Nanobody design against a single-stranded DNA-binding protein

The nanobody covers a patch formed by a helix and a neighbouring strand and loop, where charged side chains lie beside small hydrophobic ones. The target is a single-stranded DNA-binding protein from the Cyanobacteriota/Melainabacteria group. All structures here are computed, and every effect on binding is a prediction drawn from them, not a measurement.

Target sequence: MSSNNQIVLIGRIGNEVNETLRYVNGTAVSEVSLAVNRPGRNRDGERITDWVRCEFWDRQAEVLSQYAQKGGLISVAGALRIDSWEKDGQRRQKVFVRAHHFEFLGARQRHEEAAPAEAAA

Starting nanobody: QVQLQESGGGSVQPGGSLTLSCAASGYTFSKYIMGWFRQAPGKENEGVAAISRYGLVTTYADSVKGRFTISRDNAKDTVYLRMNSLKPEDTAIYYCASTKNVLDLGTNYDYWGQGTQVTVSS

Computed backbone of the complex, before any changes:
Amino acid sequence: MSSNNQIVLIGRIGNEVNETLRYVNGTAVSEVSLAVNRPGRNRDGERITDWVRCEFWDRQAEVLSQYAQKGGLISVAGALRIDSWEKDGQRRQKVFVRAHHFEFLGARQRHEEAAPAEAAA
Amino acid sequence: QVQLQESGGGSVQPGGSLTLSCAASGYTFSKYIMGWFRQAPGKENEGVAAISRYGLVTTYADSVKGRFTISRDNAKDTVYLRMNSLKPEDTAIYYCASTKNVLDLGTNYDYWGQGTQVTVSS
């Protein structure tokens, strides 16, 4: 029986994705800090933003490292992952979406260049 | 057995152009980062250019930016270095190399070719 672990988000890129690019055994990995707004506003009239860590691998990581722009709108589909480890006697956790699909959304890009829409690899 | 074989070297006048090729065999080429390195007489081996598995990310030494272009064809298991506006200081033995570690110009690559001579002289 397969688990039902599915996350779908639309949000804006909050980091310089090219600076996160790294390689694990020849496979590219990159990260997006995705700003996901909750519906409505708090008591002070401000938007509530959830910052979701998204991890991309392989071709998608390279595409995002080259074409993602801070503030750009994207959709992300993947699975929730929780990595745990111990450092200096303390348990640590990393909660993130392990993405298998994304698409660039919106038209906030400059006219000179359009990034490719990327389906799952 | 992994093998990398460079070709396309030769002699050319300053300002000329050459394209180097490196054919790979004995492994799954498309899973490796590829690099070009060079060693001039009396000098240490230096990184020239590197290219990611899918060819979407490249890096170049400052000395060759704008003149050299690295590319790859994963269907042909081949990486290329197109060299334009060649200068006498580009004279060296050129090596291709492959790694799964990092996309950079450091010499810590896993597999290396035999080299091909490029000579730029009047």
């Amino acid at each position: 029986m397969s688990s039902n672990n599915q996350i779908v988000l639309i949000g804006r890129i909050g980091n310089e994705v090219n600076e996160t690019l790294r390689y694990v055994n020849g496979t590219a990995v990159s990260e997006v800090s995705l700003a996901v707004n909750r519906p409505g506003r708090n008591r002070d009239g401000e938007r509530i933003t959830d910052w979701v860590r998204c991890e991309f691998w392989d071709r998608q990581a390279e595409v995002l490292s080259q074409y993602a722009q801070k503030g750009g709108l994207i959709s992300v589909a993947g699975a929730l992952r929780i990595d745990s480890w111990e450092k200096d006697g303390q348990r640590r956790q990393k909660v993130f979406v392990r993405a298998h699909h994304f698409e660039f959304l919106g038209a906030r890009q400059r006219h000179e260049e359009a990034a490719p829409a990327e389906a799952a690899a | 057995q992994v093998q990398l074989q460079e070709s396309g070297g030769g002699s050319v006048q300053p300002g000329g152009s050459l394209t180097l090729s490196c054919a790979a065999s004995g492994y799954t080429f498309s899973k490796y980062i590829m690099g070009w390195f060079r060693q001039a007489p009396g000098k240490e081996n230096e990184g020239v250019a590197a290219i990611s598995r899918y060819g979407l990310v490249t890096t170049y030494a400052d000395s060759v930016k704008g003149r050299f272009t690295i590319s790859r064809d994963n269907a042909k298991d081949t990486v290329y270095l197109r060299m334009n506006s060649l200068k006498p200081e580009d004279t060296a033995i050129y090596y291709c190399a492959s790694t799964k570690n990092v996309l950079d110009l450091g010499t810590n690559y896993d597999y290396w070719g035999q080299g091909t001579q490029v000579t730029v002289s009047s």

Residues are numbered sequentially along each chain, not by an antibody scheme, and substitutions are always in the binder.

Initially, CDR2 makes most of the contacts. Its Tyr54, Leu56 and Val57 lie along the target helix bearing Arg59, Glu62 and Gln66, while its Ser52 hydrogen-bonds to target Glu62 and its Arg53 forms a salt bridge with target Asp58. Binder Ile33 (CDR1) and Leu103 (CDR3) rest against target Tyr23.

1. Predicted affinity after Arg53→Leu, Tyr54→Ser, Leu56→Phe and Lys100→Tyr is greatly reduced. The mutant has no reliable docked structure, so its contacts are unknown. Leucine cannot keep the salt bridge to target Asp58, and serine lacks the ring that lay against target Arg59 and Glu62. Either loss could matter, and the starting design stays.

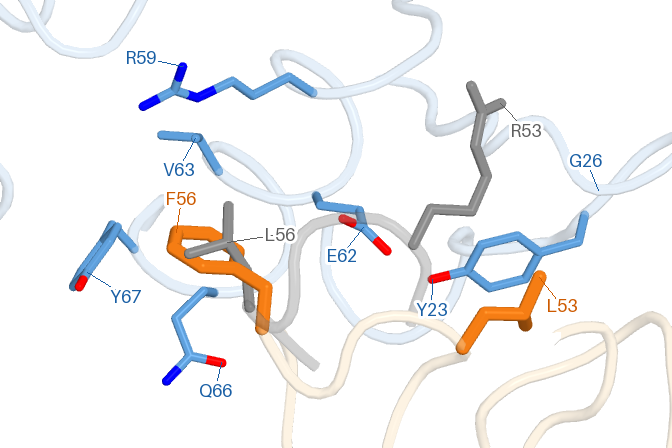
Leu56→Phe and Arg53→Leu near target Gly26, Arg59 and Glu62, with old side chains gray, new ones orange and target residues blue. Dashes in these pictures mark polar contacts in a single prediction; the text goes by what most predictions agree on, which may be fewer bonds.

2. The expectation is that Lys31→Val, Tyr54→Leu, Leu56→Tyr and Asn101→Ser weaken binding severely. No convincing complex forms. Binder positions 31 and 101 only grazed the target, so suspicion falls on the ring removed at 54 and the bulk added at 56, both against the target helix.

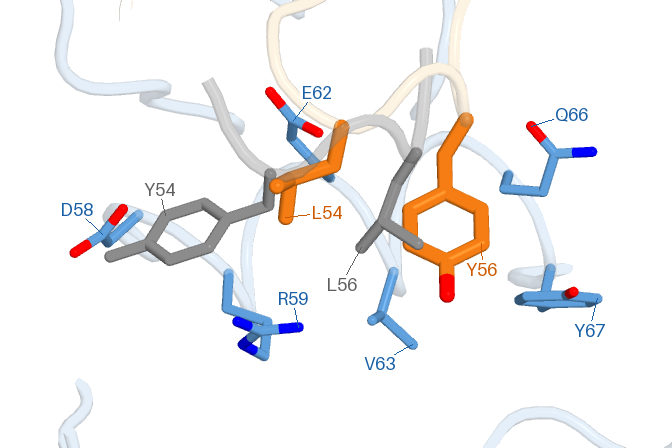
Tyr54→Leu and Leu56→Tyr beside target Asp58, Arg59, Glu62 and Gln66.

3. Introduced into the starting design, Lys31→Thr, Tyr54→Phe, Leu56→Ile and Val57→Tyr produce a predicted gain in binding. Binder Tyr57 spans target Asn18, Leu21, Ser65 and Gln66, a wider area than valine covered, and Ile56 adds a hydrophobic contact with target Val63. Phe54 gives up the hydrogen bond to target Asp58 but keeps the ring packing, and its backbone bonds to target Glu62. Thr31 remains peripheral.

The backbone bond to target Gln66 passes from binder position 56 to Thr58, while binder Arg53 and Lys100 lose some contacts around target residues 25 to 27. Broader coverage of the helix plausibly outweighs these losses, though no single substitution can be credited. All four are carried forward.

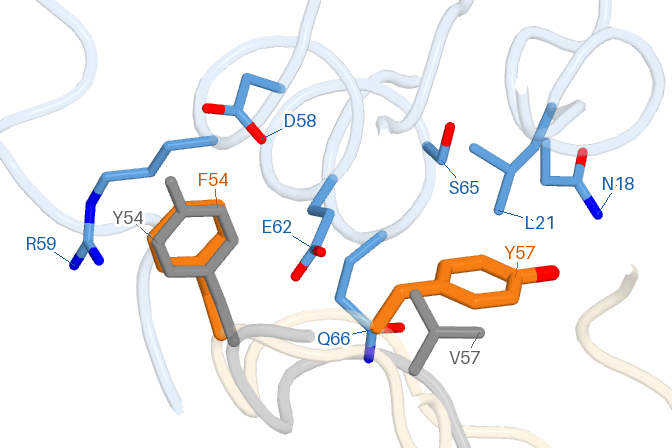
Val57→Tyr and Tyr54→Phe with target Asn18, Leu21, Asp58, Glu62 and Gln66.

4. The computed affinity conferred by Ile33→Thr, Phe54→Tyr, Gly55→Asp and Leu103→Pro falls far short of the best design so far. The binder finds no dependable placement. Both side chains that rested on target Tyr23 change, and Asp55 puts a negative charge where glycine skirted target Glu62, which may cause repulsion.

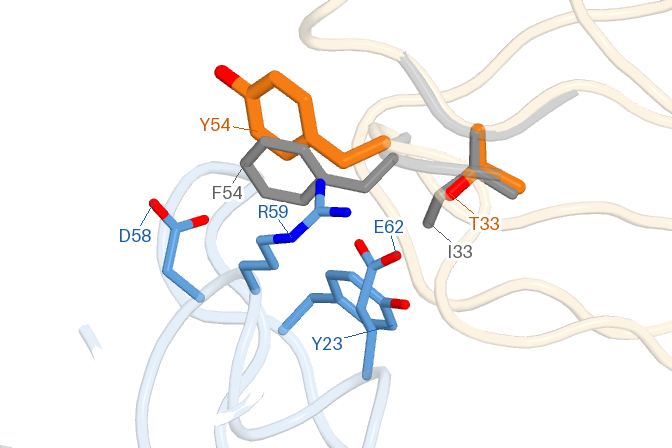
Phe54→Tyr and Ile33→Thr, overlaid on the earlier pose, near target Tyr23, Asp58 and Glu62.

5. With Ile33→Tyr, Arg53→His, Ile56→Gly and Tyr57→Asn, the binder is expected to hold the target much more loosely. Its position is unresolved. Glycine and asparagine offer little of the surface that binder Ile56 and Tyr57 laid on the helix, and histidine is a poor substitute for arginine opposite target Asp58.

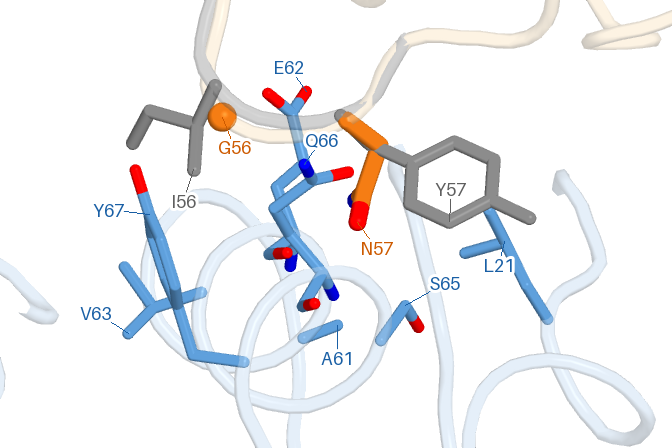
Tyr57→Asn and Ile56→Gly, overlaid on the earlier pose, near target Leu21, Glu62, Val63 and Gln66.

6. With Ser52→Gly in place, the binder plausibly binds better, according to the model. The serine's hydrogen bond and packing against target Glu62 disappear, and glycine only brushes the target. In exchange, the backbones of binder Ile56 and Tyr57 both bond to Glu62, and Tyr57 also packs against it. Removing the side chain apparently lets the CDR2 loop close around the glutamate, whose carboxylate suits backbone NH groups. Gly52 is kept.

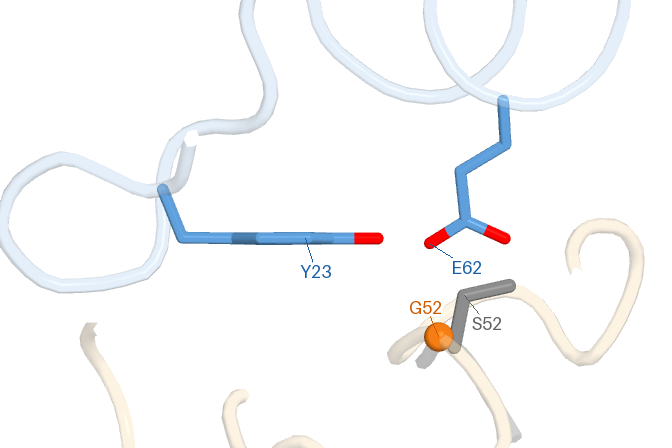
Ser52→Gly beside target Tyr23 and Glu62.

7. Modelled affinity after Gly52→Asp, Phe54→Tyr, Tyr57→Phe and Asn101→Asp drops sharply. No trustworthy complex emerges. Binder Asp52 would add bulk and like charge next to target Glu62, making it a likely culprit, although the other changes are not cleared.

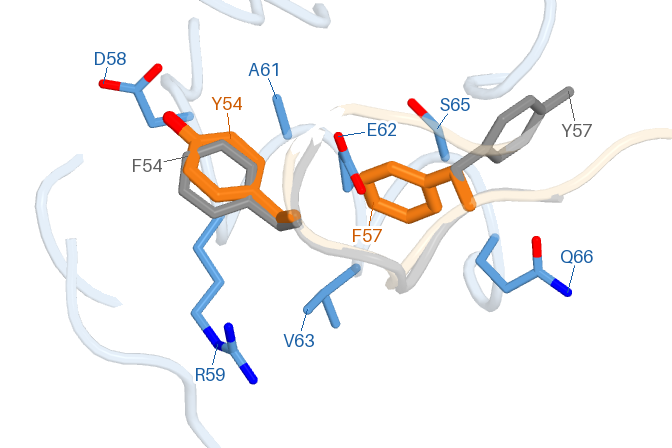
Tyr57→Phe and Phe54→Tyr, overlaid on the earlier pose, near target Asp58, Glu62, Ser65 and Gln66.

8. The prediction is that Ile33→Pro, Leu103→Asn, Leu105→Phe and Asp110→Ala strengthen binding. Binder Pro33 keeps the contact with target Tyr23, and proline rings generally sit well on aromatic faces. Asn103 leaves that tyrosine and hydrogen-bonds to the backbone of target Asn18, which leucine's side chain cannot do.

Binder positions 105 and 110 make no lasting contact before or after, and a backbone bond between binder Lys100 and target Gly26, which comes and goes between models, is lost. The new polar anchor may explain the gain, but it is not tested alone. All four substitutions join the best design so far.

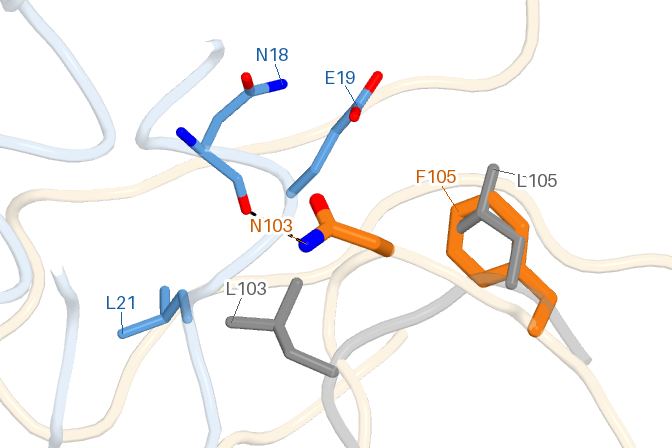
Leu103→Asn and Leu105→Phe, with the old binder overlaid on the new pose, and target Asn18, Glu19 and Leu21.

9. Introduced into the best design so far, Ile56→Lys produces a large predicted loss in binding. This one change leaves the binder without a credible placement. Isoleucine packed against target Arg59, Glu62 and Val63. Lysine might seem a partner for the glutamate, but it probably fills this spot poorly and brings positive charge close to the arginine.

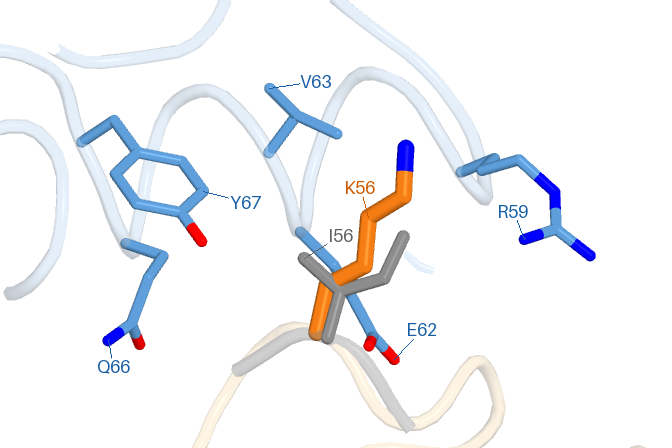
Ile56→Lys, overlaid on the earlier pose, among target Arg59, Glu62, Val63 and Gln66.

10. The expected affinity conferred by Pro33→Ala, Phe54→Leu, Tyr57→Gly and Val102→Ile trails the best design so far by a wide margin. The model cannot settle on a complex. Both CDR2 rings that covered the target helix are gone, which likely matters more than the change at binder position 102, on the interface's edge.

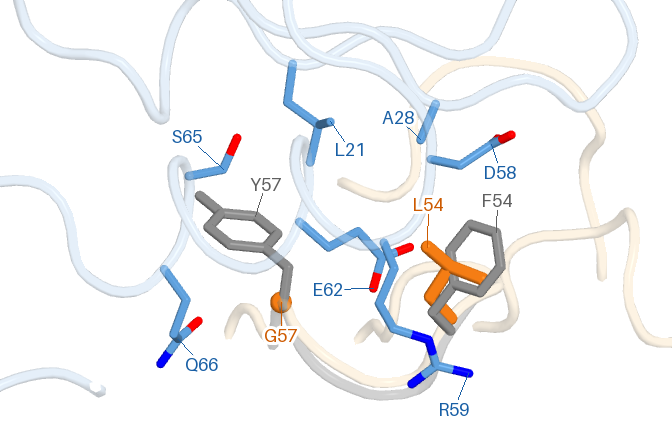
Phe54→Leu and Tyr57→Gly, overlaid on the earlier pose, near target Leu21, Arg59, Glu62 and Gln66.

11. Given Gly52→Tyr, Ile56→Tyr, Tyr57→Phe and Asn103→Phe, the binder is predicted to bind far more loosely. Docking is again uncertain. New rings at binder positions 52 and 56 may crowd the loop around target Glu62, and Phe103 cannot make asparagine's bond to the backbone of target Asn18.

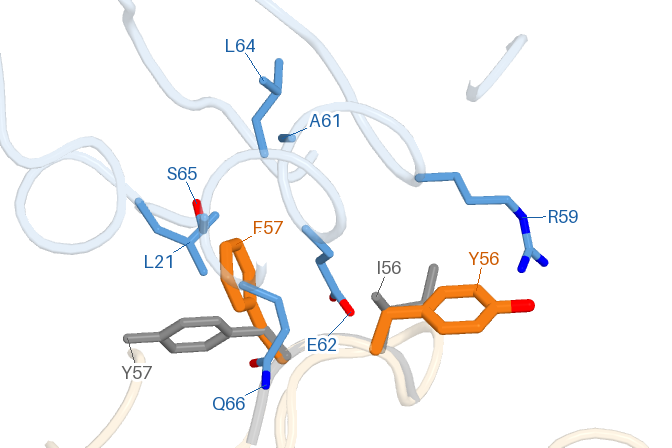
Tyr57→Phe and Ile56→Tyr, overlaid on the earlier pose, near target Leu21, Arg59, Glu62 and Gln66.

12. With Pro33→Ser, Lys100→Arg, Asn103→Val and Thr107→Lys in place, the modelled binder plausibly binds worse. Binder Ser33 hardly reaches target Tyr23, and Val103 loses the bond to target Asn18 with nothing in its place. Arg100 gains a hydrogen bond to the backbone of target Asn25, apparently too little to compensate, while position 107 stays out of contact. With CDR2 unchanged, the result suggests that the flanking loops also contribute.

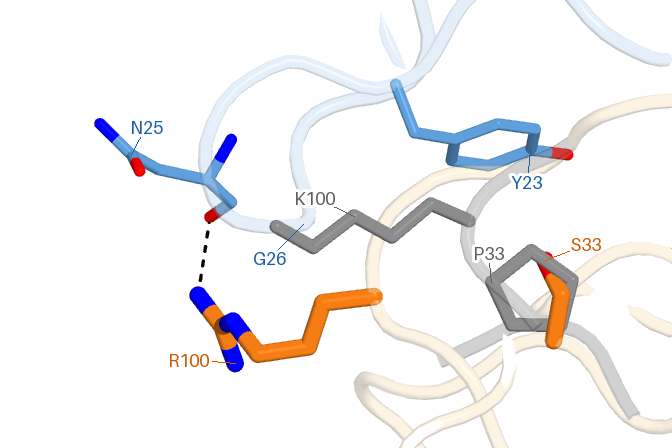
Lys100→Arg and Pro33→Ser, with the old binder overlaid on the new pose, near target Tyr23, Asn25 and Gly26.

13. Predicted affinity after Asn108→Asp is essentially unchanged. Neither side chain at this CDR3 position makes steady contact with the target, so the added charge presumably has little to act on. The best design so far retains Asn108.

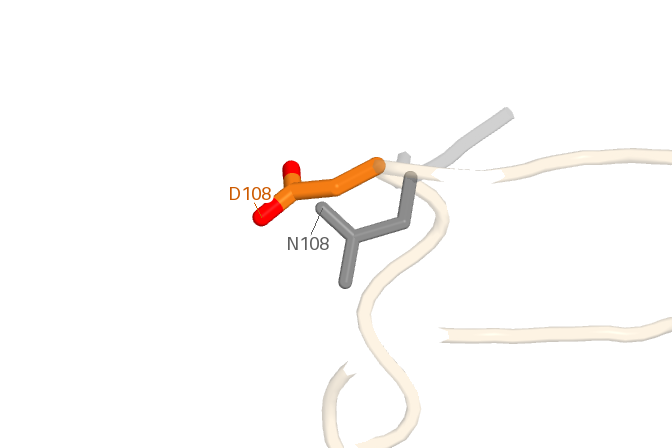
Asn108→Asp, with no target residue close enough to be drawn.

14. The models suggest that Thr31→Gln, Pro33→Phe, Phe54→Glu and Val102→Tyr weaken binding greatly. They yield no clear binding arrangement. Binder Glu54 replaces a ring with a negative charge between target Asp58 and Glu62, a probable mismatch, and Phe33 may be too large for the space beside target Tyr23.

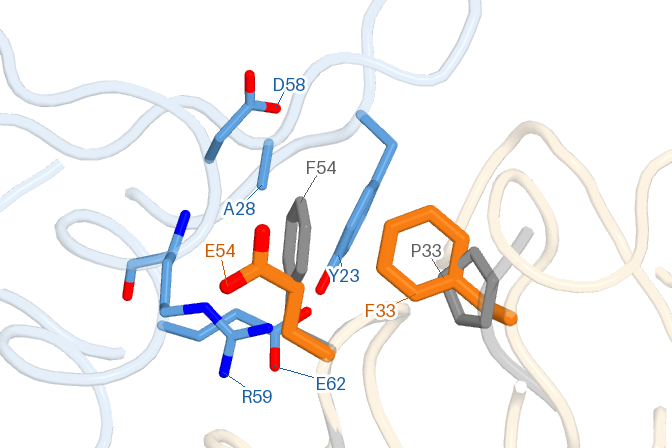
Phe54→Glu and Pro33→Phe, overlaid on the earlier pose, near target Tyr23, Asp58 and Glu62.

15. Added to the best design so far, Pro33→Asn, Phe54→Tyr, Tyr57→Val and Asn103→Ile produce a steep computed loss in binding. This mutant does dock. Binder Val57 keeps target Leu21 and Glu62 but no longer reaches Asn18, Ser65 or Gln66, and Ile103 loses its hold on the target.

Binder Asn33 still touches target Tyr23, and Ile56 picks up target Gln66. Tyr54 regains its hydrogen bond to target Asp58, yet binder Arg53 loses its salt bridge to that residue. The recovered bond seems a poor trade for the lost packing and anchors.

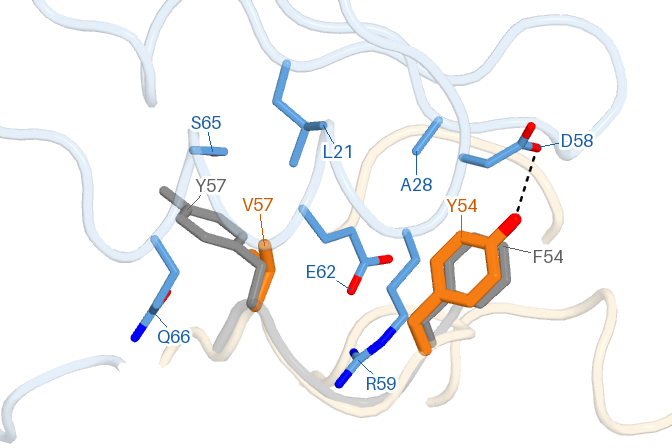
Tyr57→Val and Phe54→Tyr with target Leu21, Asp58, Glu62, Ser65 and Gln66.

16. The predicted affinity conferred by Phe54→Thr, Gly55→Asp, Ile56→Val and Tyr57→Ile lies far below that of the best design so far. No reliable structure results. Three side chains facing the target helix shrink at once, and an aspartate again sits near target Glu62, so lost packing and repulsion may both contribute.

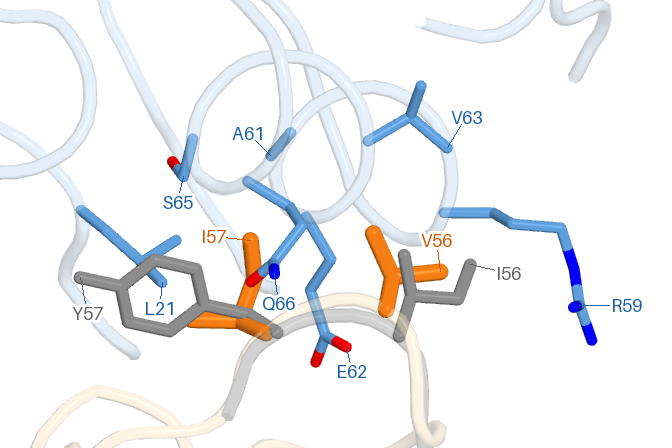
Tyr57→Ile and Ile56→Val, overlaid on the earlier pose, near target Leu21, Glu62, Val63 and Gln66.

17. Carrying Thr31→Ser, Pro33→Asp, Phe54→Tyr and Asn103→Ile, the binder is expected to bind much more loosely. Its placement is undetermined. Binder Asp33 puts a charge against target Tyr23, and Ile103 forfeits the side-chain bond to target Asn18. Tyr54 is hard to blame alone, since the starting design docks with it.

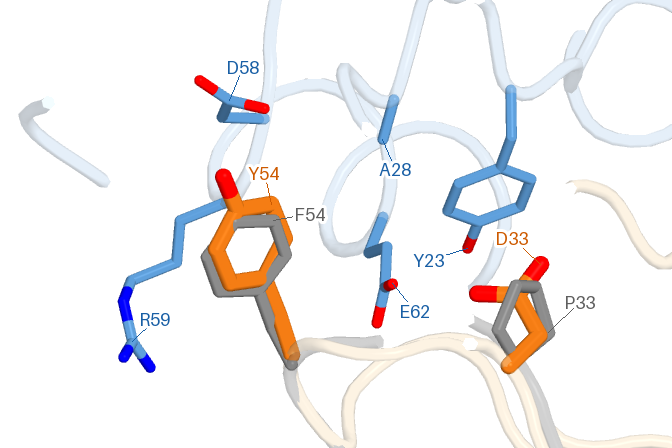
Phe54→Tyr and Pro33→Asp, overlaid on the earlier pose, near target Tyr23, Asp58 and Glu62.

The best design overall is mutant 8, which combines Lys31→Thr, Ile33→Pro, Ser52→Gly, Tyr54→Phe, Leu56→Ile, Val57→Tyr, Leu103→Asn, Leu105→Phe and Asp110→Ala. It is predicted to bind far better than the starting nanobody, and its interface is modelled with confidence.

Final nanobody: QVQLQESGGGSVQPGGSLTLSCAASGYTFSTYPMGWFRQAPGKENEGVAAIGRFGIYTTYADSVKGRFTISRDNAKDTVYLRMNSLKPEDTAIYYCASTKNVNDFGTNYAYWGQGTQVTVSS

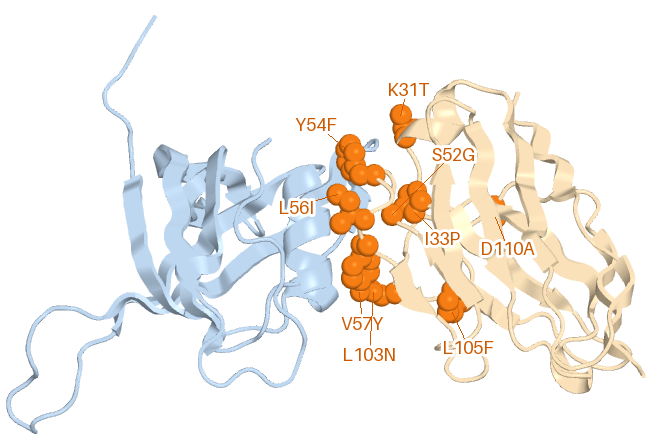
The final complex, with the target pale blue, the binder pale orange and side chains that differ from the start as orange spheres.

The predictions favor a CDR2 loop wrapped around target Glu62, with backbone hydrogen bonds from binder positions 53, 54, 56 and 57 and glycine at 52 to leave room. The favored binder side chains are arginine at 53 for target Asp58, phenylalanine at 54 against target Arg59 and Glu62, a compact hydrophobic isoleucine at 56 beside target Val63, and tyrosine at 57 spanning target Leu21 to Gln66. On the flanks, they favor proline at 33 on target Tyr23 and asparagine at 103 for the backbone of target Asn18.

The predictions disfavor lysine at binder position 56, acidic residues at 52, 54 or 55, aromatic bulk at 52 or 56, and loss of the ring at 54 or 57. Among these preferences, only glycine over serine at 52 and isoleucine over lysine at 56 rest on single substitutions. The others are inferred from combined changes.